The starting design was a 93-residue helical minibinder set against a histidine-containing phosphotransfer protein from Anisodus tanguticus. All structures and outcomes here are computed predictions, untested by experiment.

Target: MDKSALKQQQFDRIKSLEDEGLVDCYFRLSYSMKEDHGPSFFLDLVLNFLHDARTVMQHMATALESPVVNFDVLNGHCIKLKGGSSCIGACKIAKECYVFIRAIDNKSKDGCLQALRNIKREYHDLQSKLESVIQLEKEIVTAESSKS

Starting binder: GKEKEEAAEKLIDQLPKAIRDHAKILHGAGRKFGDNPDKKDELEDLRKIVVDSLVDYARDPKDRENAIKALAILVSVQGDAVANAIKDSLAAQ

Predicted starting complex, target first:
Amino acid sequence: MDKSALKQQQFDRIKSLEDEGLVDCYFRLSYSMKEDHGPSFFLDLVLNFLHDARTVMQHMATALESPVVNFDVLNGHCIKLKGGSSCIGACKIAKECYVFIRAIDNKSKDGCLQALRNIKREYHDLQSKLESVIQLEKEIVTAESSKS
Amino acid sequence: GKEKEEAAEKLIDQLPKAIRDHAKILHGAGRKFGDNPDKKDELEDLRKIVVDSLVDYARDPKDRENAIKALAILVSVQGDAVANAIKDSLAAQ
Repeated sequence: MDKSALKQQQFDRIKSLEDEGLVDCYFRLSYSMKEDHGPSFFLDLVLNFLHDARTVMQHMATALESPVVNFDVLNGHCIKLKGGSSCIGACKIAKECYVFIRAIDNKSKDGCLQALRNIKREYHDLQSKLESVIQLEKEIVTAESSKS
Repeated sequence: GKEKEEAAEKLIDQLPKAIRDHAKILHGAGRKFGDNPDKKDELEDLRKIVVDSLVDYARDPKDRENAIKALAILVSVQGDAVANAIKDSLAAQ
């Protein structure tokens, strides 16, 4: 499959995820930034987001295991996940981060635990759906690197 | 112009990954759509998202210097649009 066909397939795949509501228009906008930031930009962005989000969720889980819950620490972690999710267009994760913040405002450990379960569910669903996007992007980056 | 935007890109690339990626998204969107009236609302919404996130990063002492650098770079190329978004973000605190 030539580069043009691969790029069209990726564009169609990204649009399909947006139509499903798994991502919003900022995911598609981020893909278009390859023109400005280079061929590896989108692949690196998606992989960095998935790695960082996993780390933040682990930190949130650890903070909730403490005998005395520190809601300021939880808030610091969650706002970074909310910001990262919103910027890349991971709208379902961002929505659950908002729920988590509401639980922080209510000082509700149980609310935070439930919201974290929902954040983890949305993360794993997105990660699963992005596996094909990531694989196709690797093929596109490889095809672009064969140009002289 | 283009020289200023390229210099900003190089400075952004030196930032830590999370802050860098936030700044790159808005920088790229500004370059690509800054003069397009059909994208004005989308660009304004994205600017709010990115600026709010960087302001939140600046609340953490570990991230403060780099978050402020990112915001300053974005002001240098996008001007009052970013500066006003920063003021709005701080006022909402």

The binder lay across the target's helices mainly through its own second and third helices. Its Ile25 rested against target Leu45 and Cys87, and its Ile49 against Tyr26, Ser86 and Cys87. On one flank, binder Lys32 formed a salt bridge with target Glu35. On the other, binder Tyr57, Asp60 and Asp63 surrounded target Lys80. Each step edited the reference, meaning the best design so far, and was compared with it.

The first step was I25A, and predicted binding worsened sharply. The binder could no longer be placed with confidence, suggesting that alanine was too short to cover target Leu45 and Cys87 as isoleucine had.

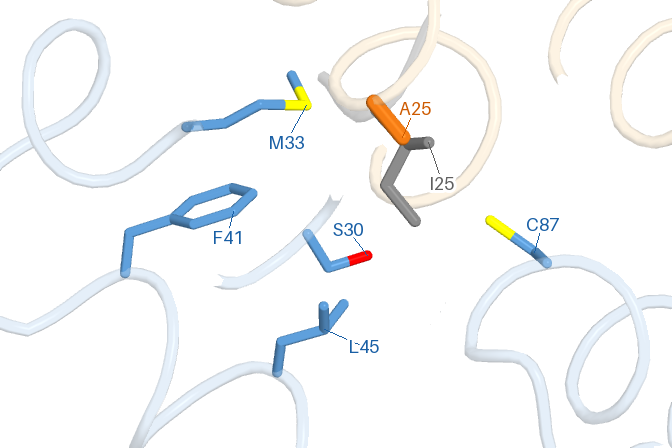
I25A near target Leu45 and Cys87, with the old side chain gray, the new one orange and target residues blue. In every panel, a dashed line is a polar contact in that particular model; the discussion ignores those that don't recur across predictions.

Making D60E sent expected binding far down, leaving no reliable pose. Glutamate kept the charge that had paired with target Lys80, so its extra length may have fitted this loop poorly.

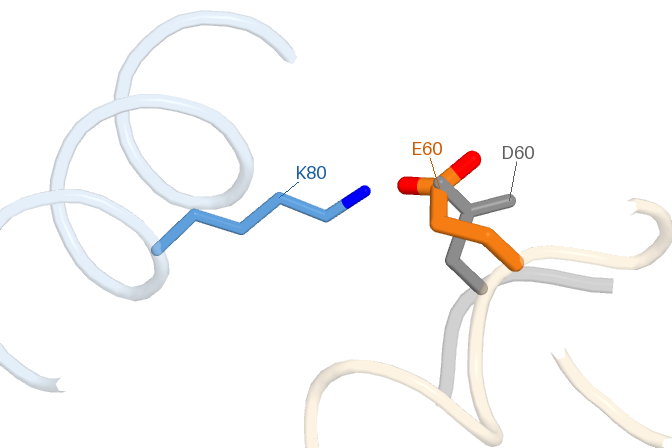
D60E beside target Lys80.

With A29S introduced, modelled affinity fell steeply and the pose became uncertain. The alanine in helix 2 had only grazed target Leu29 and Met33, and a polar hydroxyl was perhaps unwelcome beside those greasy side chains.

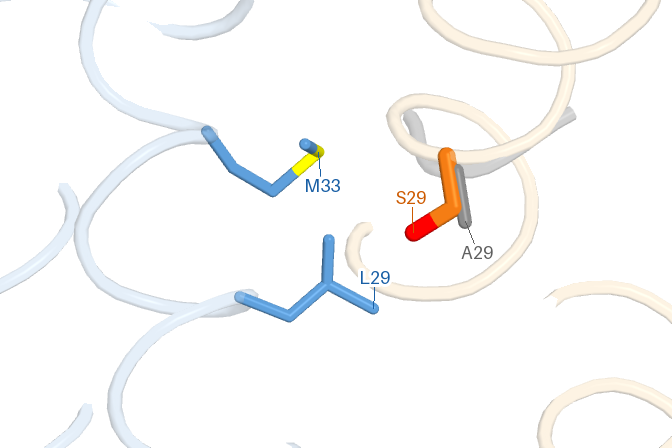
A29S near target Leu29 and Met33.

Against the reference, the variant with R31A and D60V had a far looser predicted hold. No dependable pose emerged. The edits removed a faint contact with target Asp36 and the loop's salt bridge to Lys80, and their effects could not be separated.

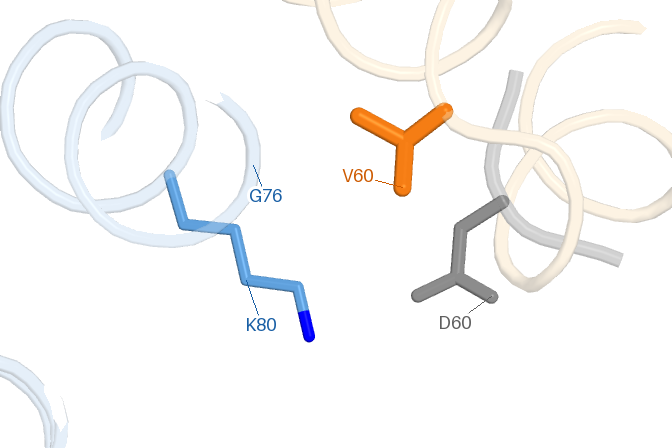
D60V near target Gly76 and Lys80.

For I49F, the computed verdict was much worse binding, with no trustworthy placement. Isoleucine had nestled against target Tyr26, Ser86 and Cys87, where a rigid ring probably lacked room.

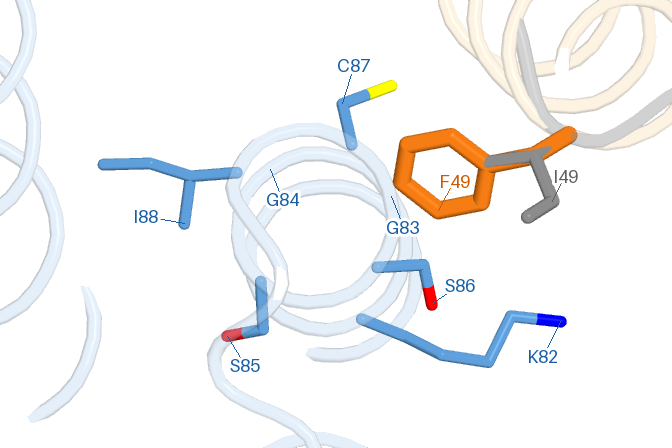
I49F, overlaid on the earlier design's pose, near target Gly83, Ser86 and Cys87.

Making D45Q in helix 3 lowered predicted binding. Glutamine leaned on target Tyr26, which aspartate had only brushed, so the added contact did not explain the loss.

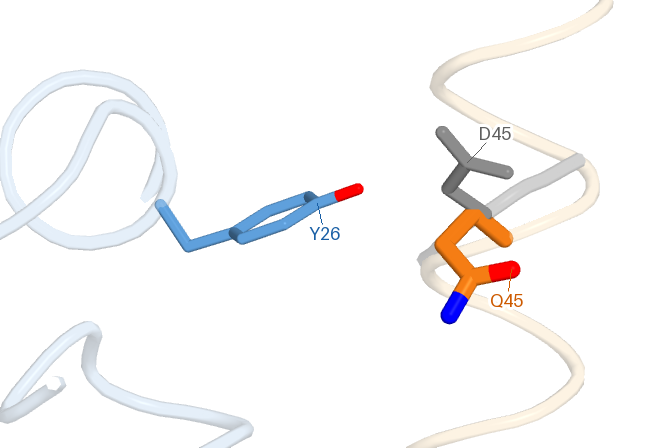
D45Q beside target Tyr26.

With I25F and D45N introduced, expected affinity dropped greatly and the pose was unresolved. Phenylalanine may have crowded target Leu45 and Cys87, though the simultaneous change near Tyr26 left the cause open.

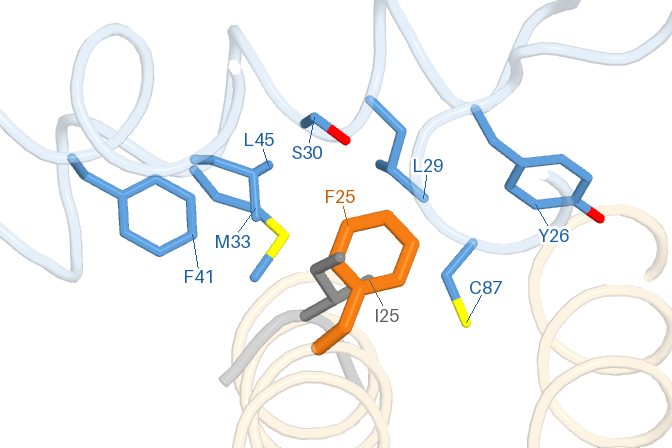
I25F among target Met33, Phe41, Leu45 and Cys87.

The Y57H variant's modelled grip was far looser, and its placement unclear. Tyrosine had lain against target Lys80, and the smaller, more polar histidine may have covered that side chain less well.

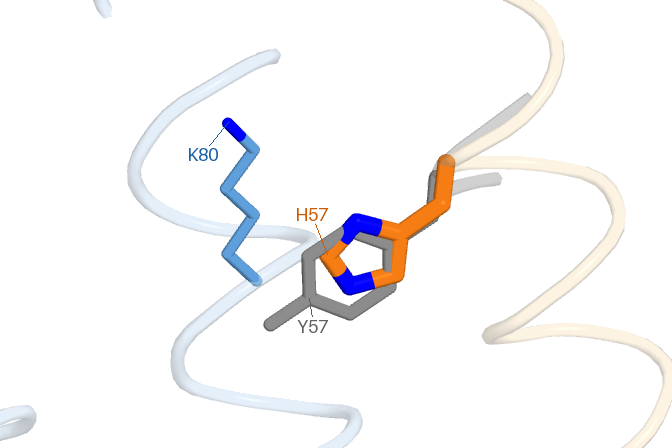
Y57H beside target Lys80.

For Y57R, the verdict was improved predicted binding, and this variant became the reference. Arginine still lay against target Lys80 despite bringing like charges together. The neighboring binder aspartates may have offset the repulsion, but the contacts did not account for the gain.

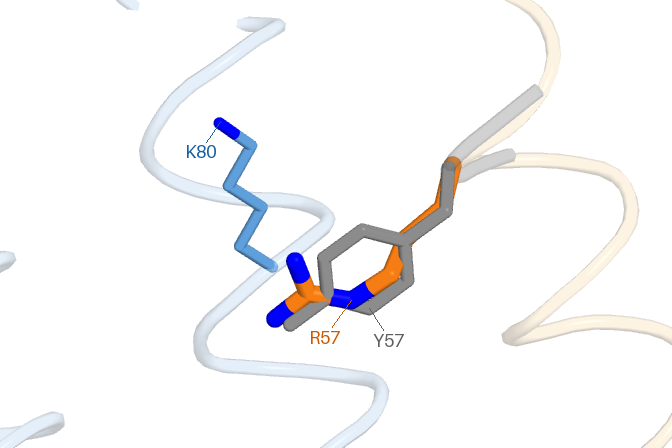
Y57R beside target Lys80.

Making R57F drove computed binding far down. The arginine's contact with target Lys80 gave way to no convincing pose. Phenylalanine closely resembles the original tyrosine, so the size of the loss had no obvious explanation.

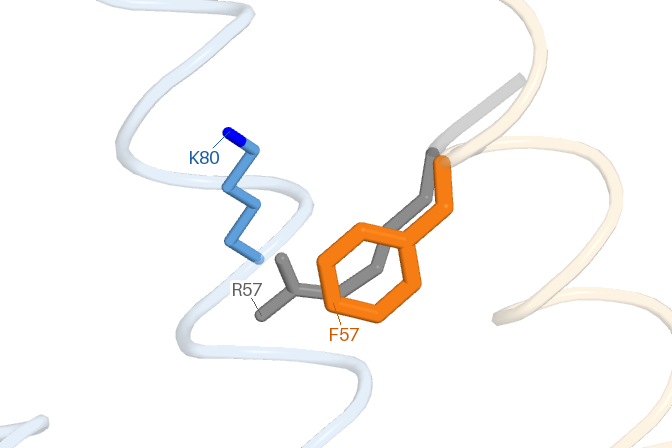
R57F beside target Lys80.

With H22R and K32R introduced in helix 2, predicted affinity rose, and both edits were carried forward. Binder Arg22 kept histidine's contact with target Cys87 and added a hydrogen bond to the Lys80 backbone. Binder Arg32 kept the salt bridge to target Glu35, added one to Asp36 and hydrogen-bonded to the Ser32 backbone. Binder Asp45 also gained a hydrogen bond to target Tyr26. Arginine's reach and broad, hydrogen-donating tip plausibly suited both sites, though neither edit could be credited alone.

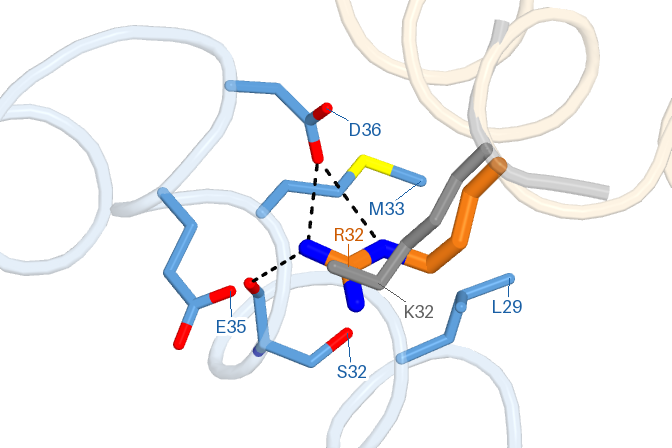
K32R near target Ser32, Glu35 and Asp36.

The variant with E9R and A18L had an expected hold neither firmer nor looser, so the reference stayed. Leucine settled against target Asn48 and Asp52, and binder Arg31 gained a salt bridge to Asp36. However, position 9 in helix 1 lost its hydrogen bond to target His37, and binder Arg22 lost its bond to the Lys80 backbone. Gains and losses may have cancelled.

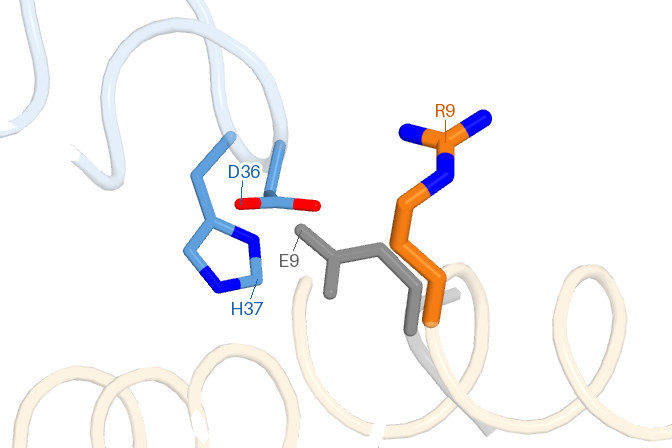
E9R near target Asp36 and His37.

For K24F, the modelled verdict was weaker binding. Like lysine, phenylalanine touched target His37 and Phe41 and kept a backbone hydrogen bond with His37. Binder Ile25, however, lost contact with target Leu45, hinting that the ring disturbed the packing next door.

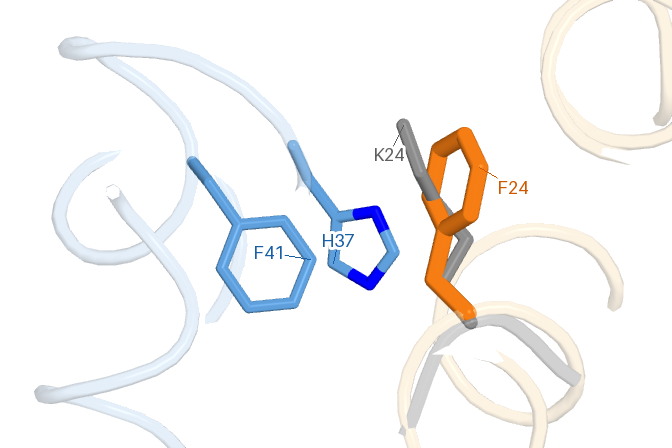
K24F beside target His37 and Phe41.

Making R57F, now alongside Arg22 and Arg32, raised predicted binding and gave a new reference. Phenylalanine lay against target Lys80 without the like-charge pairing, although binder Arg22 slipped from target Cys87 and binder Asp45 from Tyr26. This same edit had fared very badly before. Perhaps the added arginines secured the pose enough for relief of the repulsion to count.

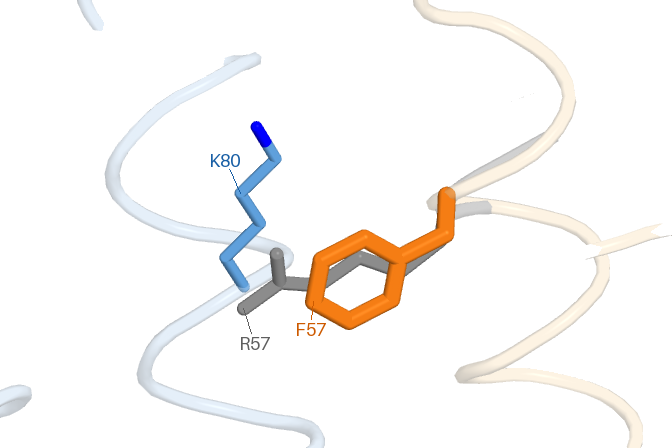
R57F beside target Lys80, in the binder carrying Arg22 and Arg32.

With K24D and F57L introduced, computed affinity fell. Both new residues kept their predecessors' partners, target His37 and Phe41 at position 24 and Lys80 at 57. Binder Ile25 gained contact with target Met33, while binder Lys39 approached the like-charged target Arg28. That repulsion or either shorter side chain could have been responsible.

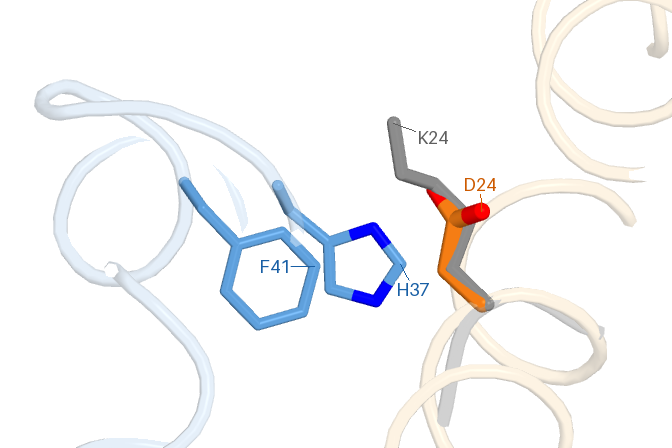
K24D beside target His37 and Phe41.

The K17P variant's predicted hold was about level with the reference, which was retained. Lysine had only skimmed target Asn48, and proline made no lasting target contact. Binder Glu42 and Leu46 gained contacts with target Cys25 and Tyr26, respectively. Proline often disrupts helices, but may have been tolerated because it lay near the start of helix 2.

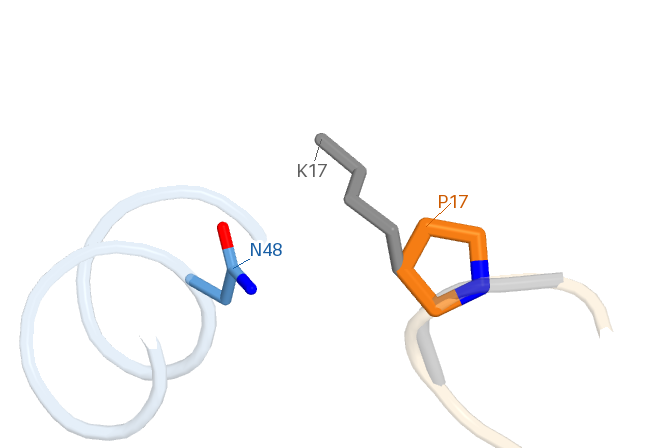
K17P near target Asn48.

For K24N with S53Y, expected binding worsened. Asparagine kept the contacts with target His37 and Phe41, while tyrosine spread beyond serine's partner, Gly83, onto Gly84 and Cys87. Binder Arg22 switched its backbone partner from target Lys80 to Gly84, and binder Ile25 lost Cys87. The bulky ring may have displaced its neighbors, but its effect was not isolated.

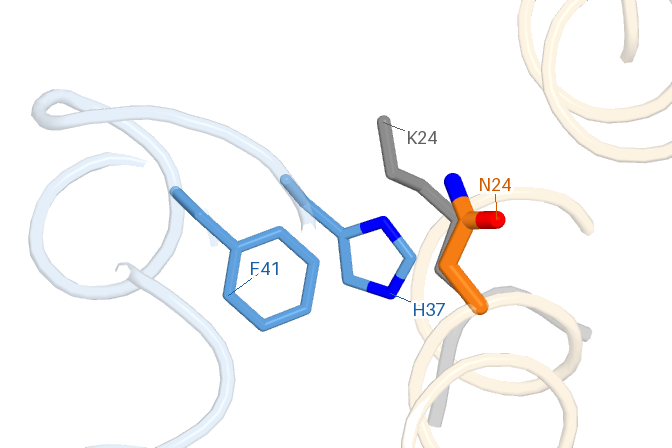
K24N beside target His37 and Phe41.

Making D45N and D60S left modelled binding about where it was, and neither edit was kept. Asparagine hydrogen-bonded to target Tyr26, while serine gave up the salt bridge to Lys80 and binder Ile49 and Ser53 lost contact with target Tyr26 and Gly83. The loop's salt bridge thus seemed dispensable in this setting, so its loss alone may not explain the earlier setbacks at position 60.

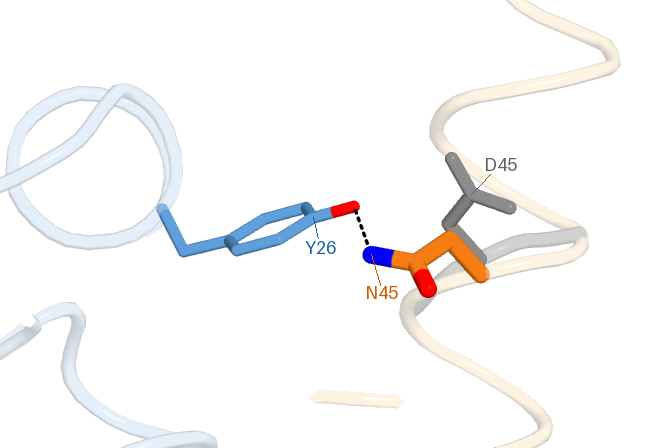
D45N beside target Tyr26.

The best design overall carried H22R, K32R and Y57F, the last reached by way of arginine. It was predicted to bind far better than the start, with a confidently modelled interface.

Final binder: GKEKEEAAEKLIDQLPKAIRDRAKILHGAGRRFGDNPDKKDELEDLRKIVVDSLVDFARDPKDRENAIKALAILVSVQGDAVANAIKDSLAAQ

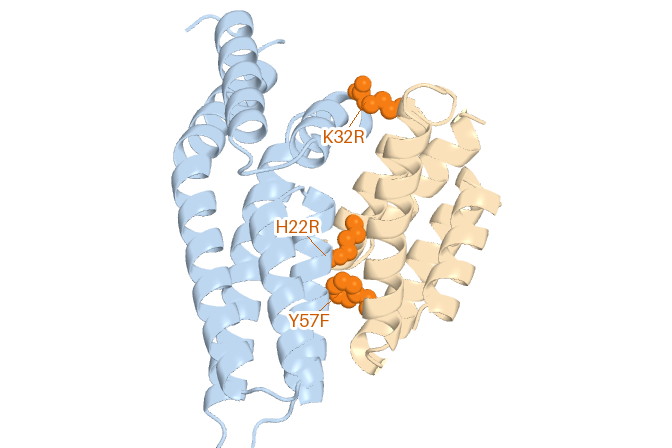
The final complex, with the target pale blue, the binder pale orange and side chains that differ from the start as orange spheres.

For this target, the predictions favored a snug hydrophobic center: isoleucine at binder positions 25 and 49 against target Leu45, Cys87 and Tyr26, with alanine at 29 and the untested Phe33 and Leu46 alongside. Around it, they favored arginines together at binder positions 22 and 32, reaching the target's Lys80 backbone and its acidic Glu35 and Asp36. Lysine remained the preferred residue at binder position 24, against target His37 and Phe41. Target Lys80 was best met by phenylalanine at 57, though only once those arginines were present, with binder Asp60 and Asp63 nearby.

The predictions argued against shrinking binder Ile25, putting a ring at 24 or 49, adding a hydroxyl at 29, lengthening Asp45 or Asp60, and using histidine at 57. Extra contact alone did not ensure better predicted binding, and an edit's value could reverse as the rest of the interface changed.